The target was UPF0213 protein VC_A0739.

Target sequence: MENLAELPSPWFVYLVRCANNALYCGITTDVSRRFAQHQKGRGAKALRGKGPLELVWSLPVADGKSAALKLEYRIKALSKSQKEALVAGMARIDQLEIIFQ

Starting minibinder sequence: SKKEEEDFKEIAKMVYNYYKGKPVNELKDKLEETKKDLENILEDARDKFGGKIPSEDMIFVILVHIAEVIIVSYLLKKQKKKEGQ

Folding the sequences together gives this model.
């Protein structure tokens, strides 16, 4: 069995919930590692002191990093209620953008 | 590539539009975070590629984070002037 060619690592877009119910959006190639950094206070400064933190949503982005970056900023632009709909699994981002124009 | 150049321009506009007008403290926090994210992305690239040349996708993400630093730094400077800091 020969080792396969190196595969591109997927990028993930994710949401973290803070204790005050705020939602933080980021991207990474390793959600578990990045979330652990946030929990330890070694991640985003915006999340420091905002614990307890909860990873509430993530999405692998198979189309590469450009799509993940665009999705991150599309999610950042959503209202709080739109982000909550993503977390609850009630809608995809394309649906939210159409409905809540 | 041409597609990557177009994507870079679009993402840069999205970044600028999102951060324009944000308060000085938020821009300061974002600038520090973006610099740390760049460090982490470089670490992820080393871990995933074992010291080989990073993929074009990873190079593109690195370049976008550098652009974010530049854009947020510019907006921070501009916003500090508006807020008298």
């Amino acid at each position: 069995m020969e080792n396969l060619a190196e595969l591109p690592s997927p990028w993930f877009v994710y949401l973290v919930r803070c204790a005050n119910n705020a939602l933080y959006c980021g991207i990474t190639t390793d959600v578990s590692r990045r979330f652990a950094q946030h929990q330890k206070g070694r991640g985003a400064k915006a999340l420091r002191g905002k614990g307890p933190l909860e990873l509430v949503w993530s999405l692998p982005v198979a189309d590469g990093k450009s799509a993940a970056l665009k999705l991150e900023y599309r999610i950042k632009a959503l209202s709080k209620s739109q982000k909550e709909a993503l977390v609850a699994g009630m809608a995809r981002i394309d649906q939210l953008e159409i409905i809540f124009q | 590539s041409k597609k990557e150049e177009e994507d870079f321009k679009e993402i840069a506009k999205m970044v600028y539009n999102y951060y324009k007008g944000k308060p000085v403290n938020e821009l300061k926090d974002k600038l520090e975070e973006t610099k740390k994210d760049l460090e982490n992305i470089l670490e992820d690239a080393r871990d995933k590629f074992g010291g080989k040349i990073p993929s074009e996708d990873m190079i593109f993400v690195i370049l976008v984070h550098i652009a974010e630093v530049i854009i947020v730094s510019y907006l921070l400077k501009k916003q500090k002037k508006k807020e008298g800091q």

All structures and changes in binding described here were predicted by computation, and none was measured.

## Trial 1: D7→L

With D7→L, the binder was far less likely to bind than the starting design, by the model. In the first helix, D7 had rested against target S66 and K70, with a hydrogen bond to the serine and a salt bridge to the lysine. Leucine can form neither bond, which may be why the variant could not be placed reliably on the target.

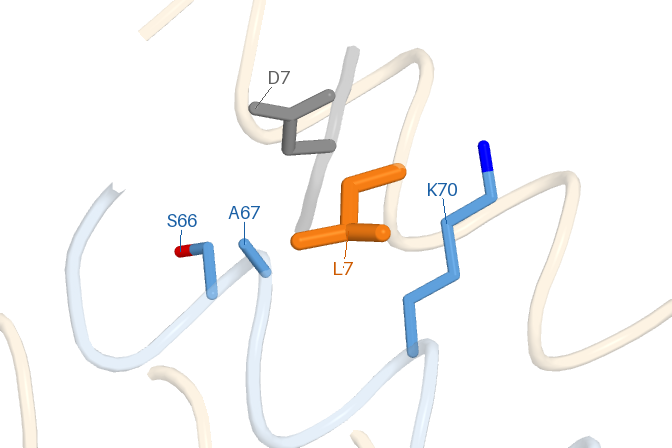
D7→L beside target S66, A67 and K70, with the old side chain in gray, the new one in orange and target residues in blue. The close-ups each come from a single predicted structure, whose polar contacts are dashed; the discussion ignores those that don't recur across predictions.

## Trial 2: I11→Y

The model rated I11→Y much less likely to bind than the start. Binder I11 had lain against target L69 and K70. The variant gave no dependable structure of the complex, but a larger aromatic side chain with a polar tip plausibly fitted this space poorly.

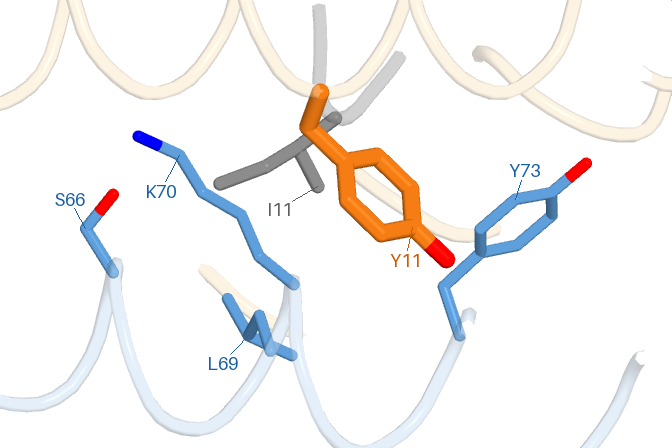
I11→Y with target S66, L69, K70 and Y73.

## Trial 3: E10→Y

E10→Y made predicted binding less likely than for the start. Binder E10 had leaned on target K70 and paired with its charge. Losing that salt bridge was a probable cost of the neutral tyrosine, although the variant's placement was uncertain.

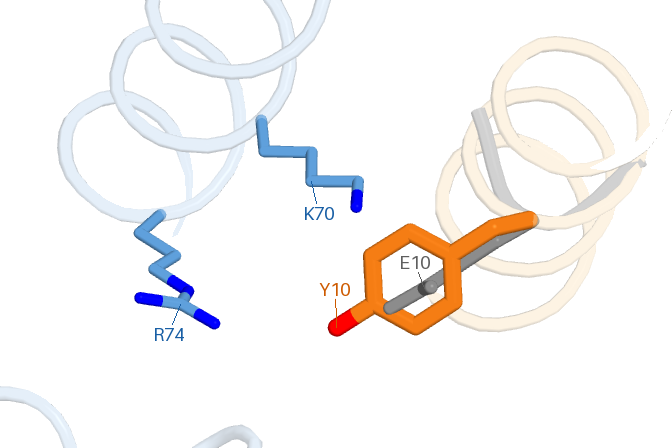
E10→Y near target K70 and R74.

## Trial 4: F60→E

F60→E left the binder about as likely to bind as the start, by the model, and was not kept. In the third helix, F60 had packed against target K65 and S66. Glutamate instead hydrogen-bonded to S66, while the binder shifted and its D7 lost a hydrogen bond to that same serine. The gain and the losses may have offset each other.

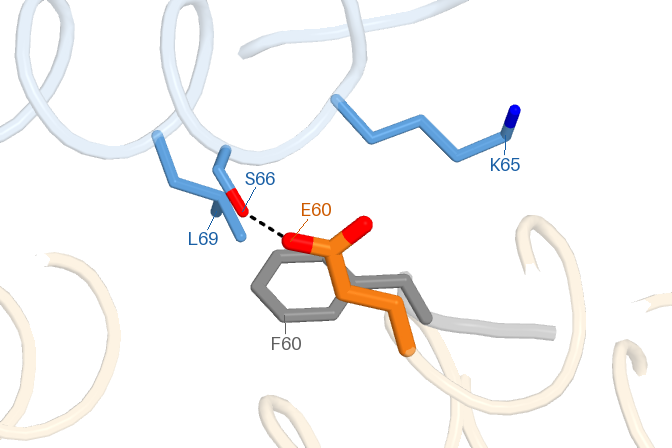
F60→E with target K65, S66 and L69.

## Trial 5: E68→R

E68→R made the binder far more likely to bind in the model, and this variant became the best design so far. Binder E68 had hydrogen-bonded to target Y73. Arginine formed a salt bridge with target E72 and a hydrogen bond to the backbone of target L69, suggesting that a long, positive side chain suited this spot better than an acid.

The binder also moved. Its E4 settled against target K65, its D37 paired with target K76, and the backbone of its N40 hydrogen-bonded to target R34. Binder D7 and Y18 stopped packing against target K70 and K76, respectively, and binder E32 lost its salt bridge to target K45. Some of the benefit may have come from this rearrangement.

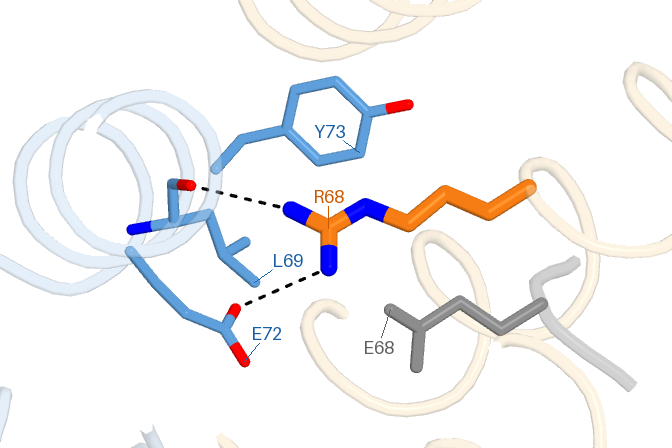
E68→R with target L69, E72 and Y73.

## Trial 6: V61→I

Added to the E68→R design, V61→I made binding less likely, by the model, and was dropped. Both side chains lay against target W11 and L69, so the contacts did not explain the decline. The space may have been too tight for an extra carbon.

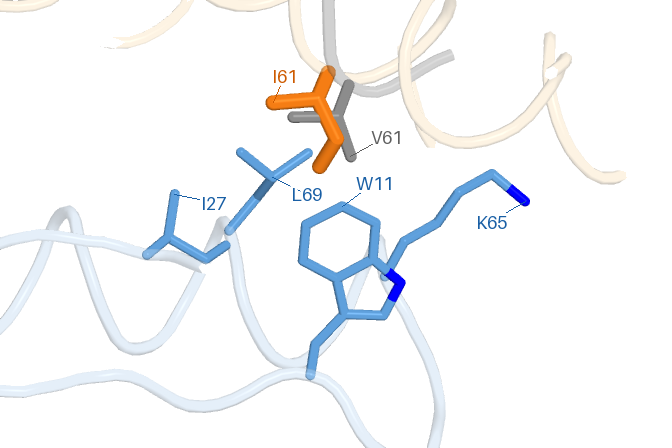
V61→I among target W11, I27, K65 and L69.

## Trial 7: E43→Q

The predicted likelihood of binding was essentially unchanged by E43→Q, and glutamate stayed. In the second helix, E43 had formed a salt bridge with target R34. Glutamine hydrogen-bonded to target R34 and the R42 backbone and touched G43. Elsewhere, binder Y19 gained a hydrogen bond to target Y73, and binder K36 met target A46. These contacts perhaps made up for the lost charge pair.

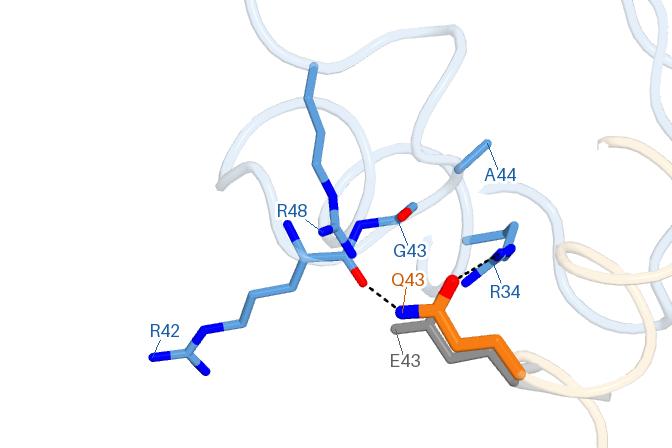
E43→Q with target R34, R42, G43, A44 and R48.

## Trial 8: F60→R

By the model, the F60→R variant was far less likely to bind than the best design so far. In that design, binder F60 rested on target K65 and L69; with arginine, no trustworthy arrangement emerged. Since glutamate had been tolerated here, albeit in the starting design, positive charge near target K65 seemed a likelier cause than loss of the ring alone.

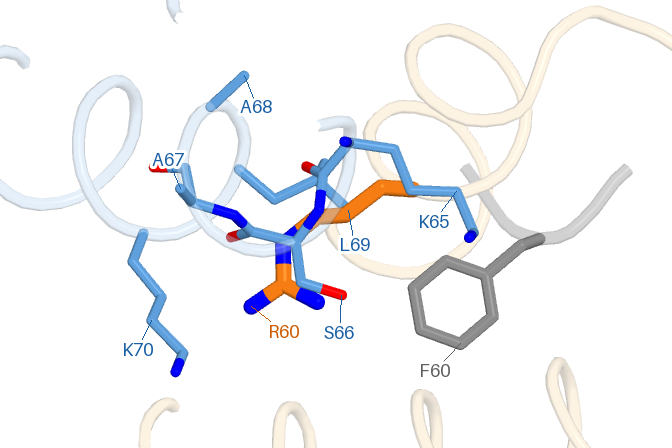
The F60→R variant overlaid on the earlier design's pose, with target residues K65 through K70.

## Trial 9: H65→S

H65→S left the binder neither more nor less likely to bind in the model, and it was not adopted. Binder H65 had only grazed target I27, L69 and E72, and serine made no lasting contact. Binder D37 came near the like-charged target E72 without evident cost. The histidine apparently contributed little.

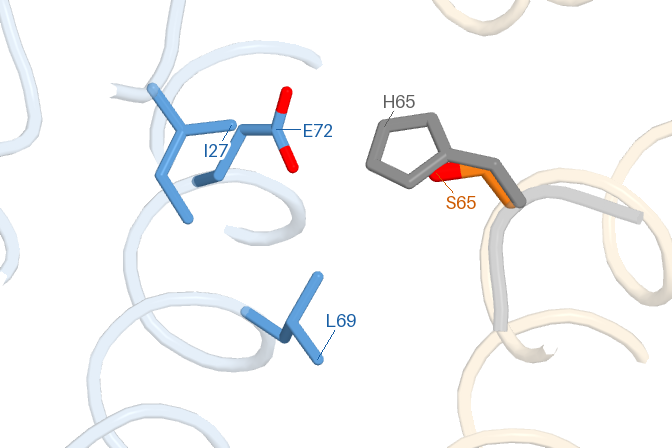
H65→S with target I27, L69 and E72.

## Trial 10: V61→W

Binding became much less likely with V61→W, according to the model, so valine was retained. It had fitted against target W11 and L69, whereas the tryptophan variant could not be positioned with confidence. Together with the milder decline for isoleucine, this pointed to a size limit at binder position 61.

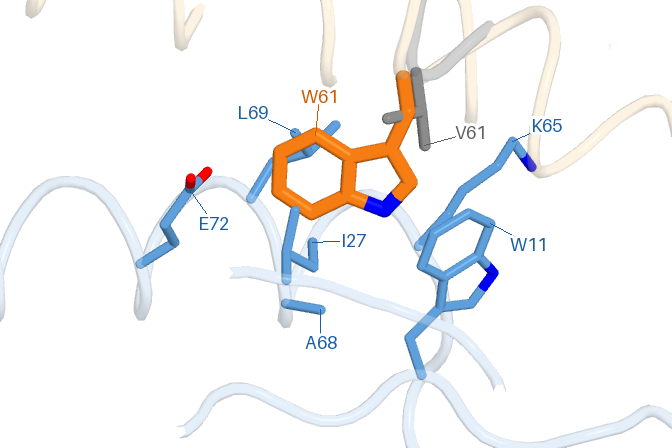
The V61→W variant overlaid on the earlier design's pose, with target W11, I27, K65, A68, L69 and E72.

## Trial 11: D47→E

The model found D47→E about as likely to bind as the best design so far, which stood. Binder D47 had made a salt bridge to target R33 and both packed against and hydrogen-bonded to target Q37. Glutamate kept only the packing, which suggested that the polar bonds here were dispensable.

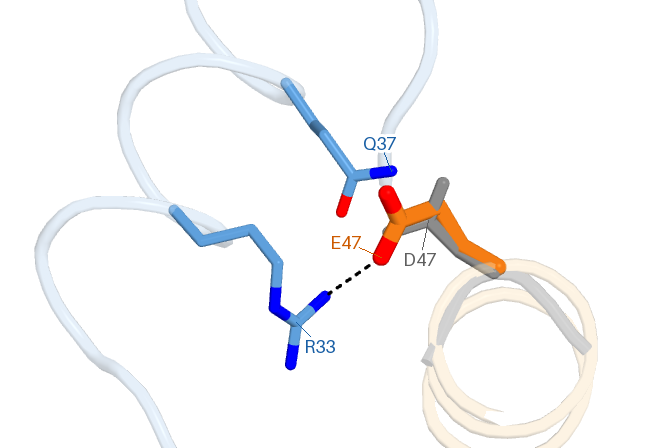
D47→E beside target R33 and Q37.

## Trial 12: N40→D

With N40→D the binder was more likely to bind, by the model, and the replacement was carried forward alongside E68→R. The side chain of binder N40 had hydrogen-bonded to target Y24 and R34. Aspartate formed a salt bridge with R34 while preserving the backbone hydrogen bond to it and the contact with target A44. The gain probably came from adding a complementary charge with almost no change in shape.

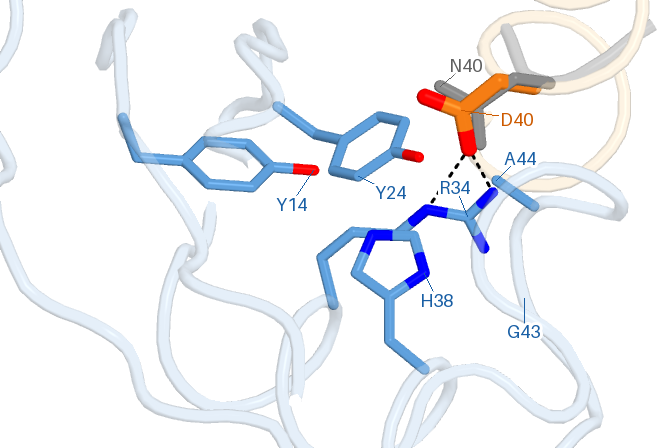
N40→D with target Y14, Y24, R34, H38, G43 and A44.

## Trial 13: V15→T

In the N40→D/E68→R design, V15→T made no appreciable difference to the modelled likelihood of binding and was set aside. Binder V15 had packed against target Y73, which the similarly shaped but more polar threonine only brushed. Close nonpolar contact here seemed not to be essential.

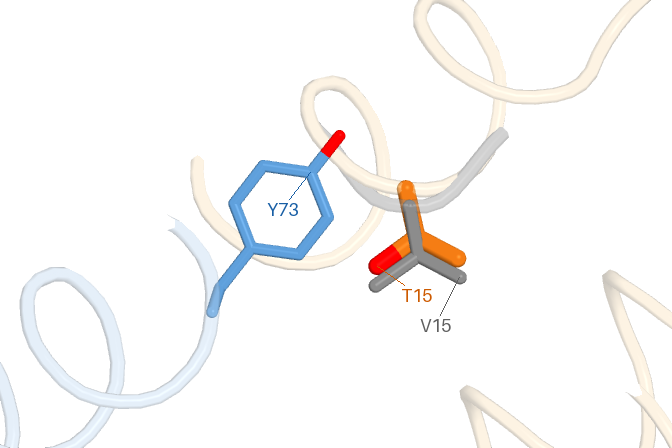
V15→T next to target Y73.

## Trial 14: D44→E

The D44→E variant was predicted to be less likely to bind than the best design so far. Binder D44 had hydrogen-bonded to target T28, formed a salt bridge with R33 and lain against R34. Glutamate kept the T28 bond and reached the target's T29 backbone, but moved its salt bridge to R34.

New contacts also appeared from binder Y18, K36 and D47 to target A77, A46 and R33, respectively. One reading is that these did not repay the lost charge pair with R33, since R34 already had acidic partners in binder D40 and E43.

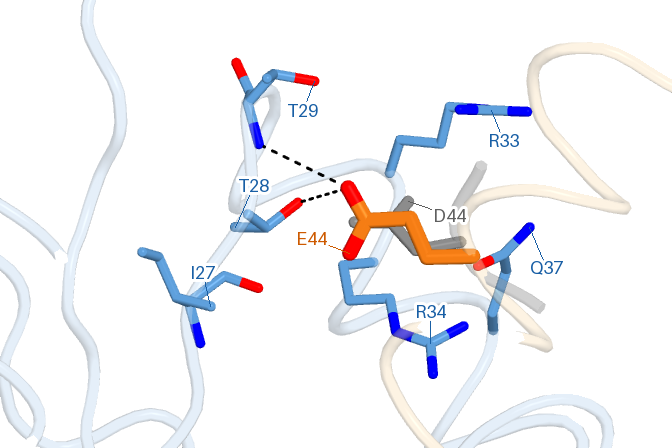
D44→E with target I27, T28, T29, R33, R34 and Q37.

## Trial 15: F60→Y

After F60→Y, binding was about as likely as before in the model, and phenylalanine remained. Tyrosine preserved the ring's contacts with target K65 and L69 and added a hydrogen bond to target S66. Binder E43, however, lost its salt bridge to target R34, possibly cancelling any benefit.

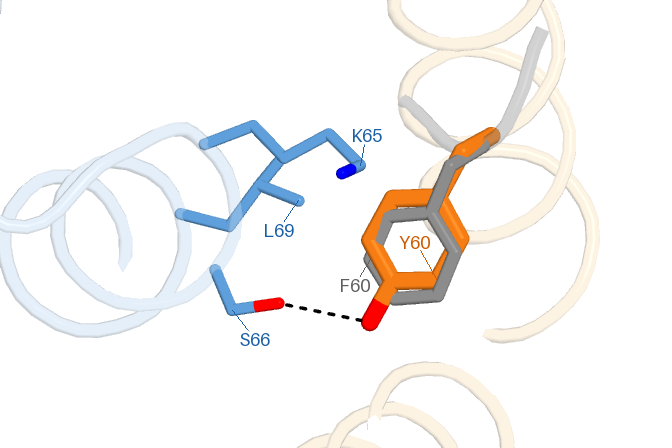
F60→Y with target K65, S66 and L69.

## Trial 16: D37→V

D37→V left the binder far less likely to bind, by the model, and was discarded. Binder D37 had formed a salt bridge with target K76, while valine made only glancing contact with target R34. The charge pair therefore appeared important, although a β-branched residue may also have suited the helix poorly.

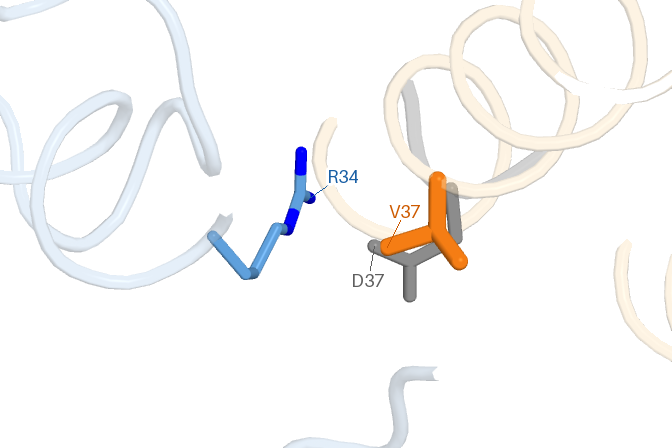
D37→V near target R34, with the old binder overlaid on the new pose.

## Trial 17: Y18→E

The model judged Y18→E more likely to bind than the best design so far, and the replacement was kept. Binder Y18 had rested against target Y73 and A77. Glutamate gave up A77 but stayed against Y73 and hydrogen-bonded to it. That bond may have outweighed both the lost packing and a new approach of binder D37 to the like-charged target E72.

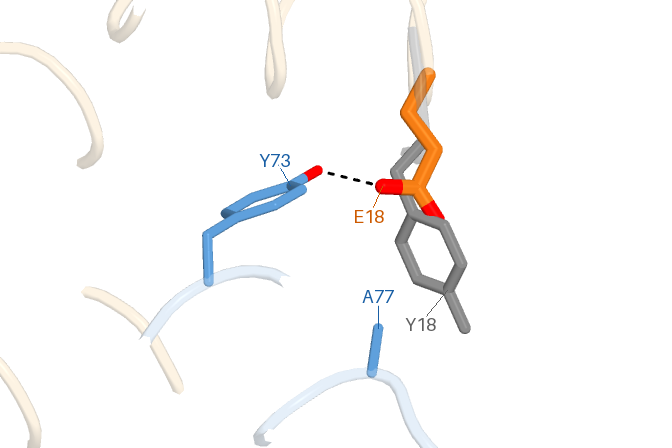
Y18→E with target Y73 and A77.

## Final design and target preferences

The best design overall carried Y18→E/N40→D/E68→R and was, by the model, far more likely to bind than the start, with a confidently predicted interface.

Final sequence: SKKEEEDFKEIAKMVYNEYKGKPVNELKDKLEETKKDLEDILEDARDKFGGKIPSEDMIFVILVHIARVIIVSYLLKKQKKKEGQ

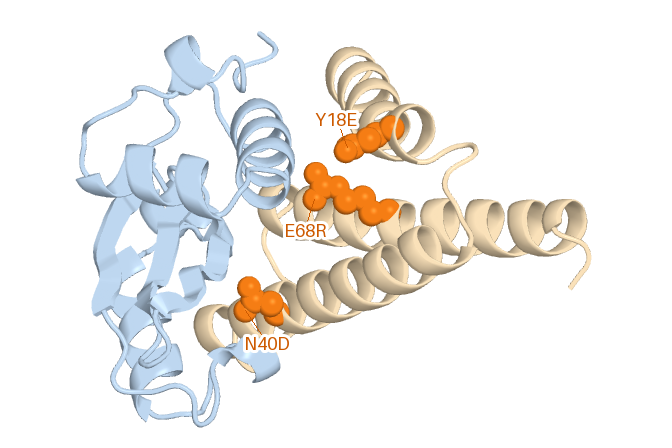
The whole final complex, with the target in pale blue, the binder in pale orange and the side chains of Y18→E/N40→D/E68→R as orange spheres.

The predictions favored a closely fitted nonpolar center, with binder I11 against target L69 and K70 and binder V61 against target W11 and L69. Around it they favored matched charges: arginine at binder position 68 for target E72, and acids at binder positions 10, 37, 40 and 44 for target K70, K76, R34 and R33, respectively. They also preferred aspartate at binder position 7 and glutamate at 18, hydrogen-bonded to target S66 and Y73.

Binder positions 15, 43, 47 and 65 tolerated the replacements tried, and position 60 accepted tyrosine or, in the starting design, glutamate. The changes to avoid in the binder, by the model, were added bulk at 11 or 61, arginine at 60, a longer acid at 44, and leucine, tyrosine or valine in place of the acids at 7, 10 and 37, respectively.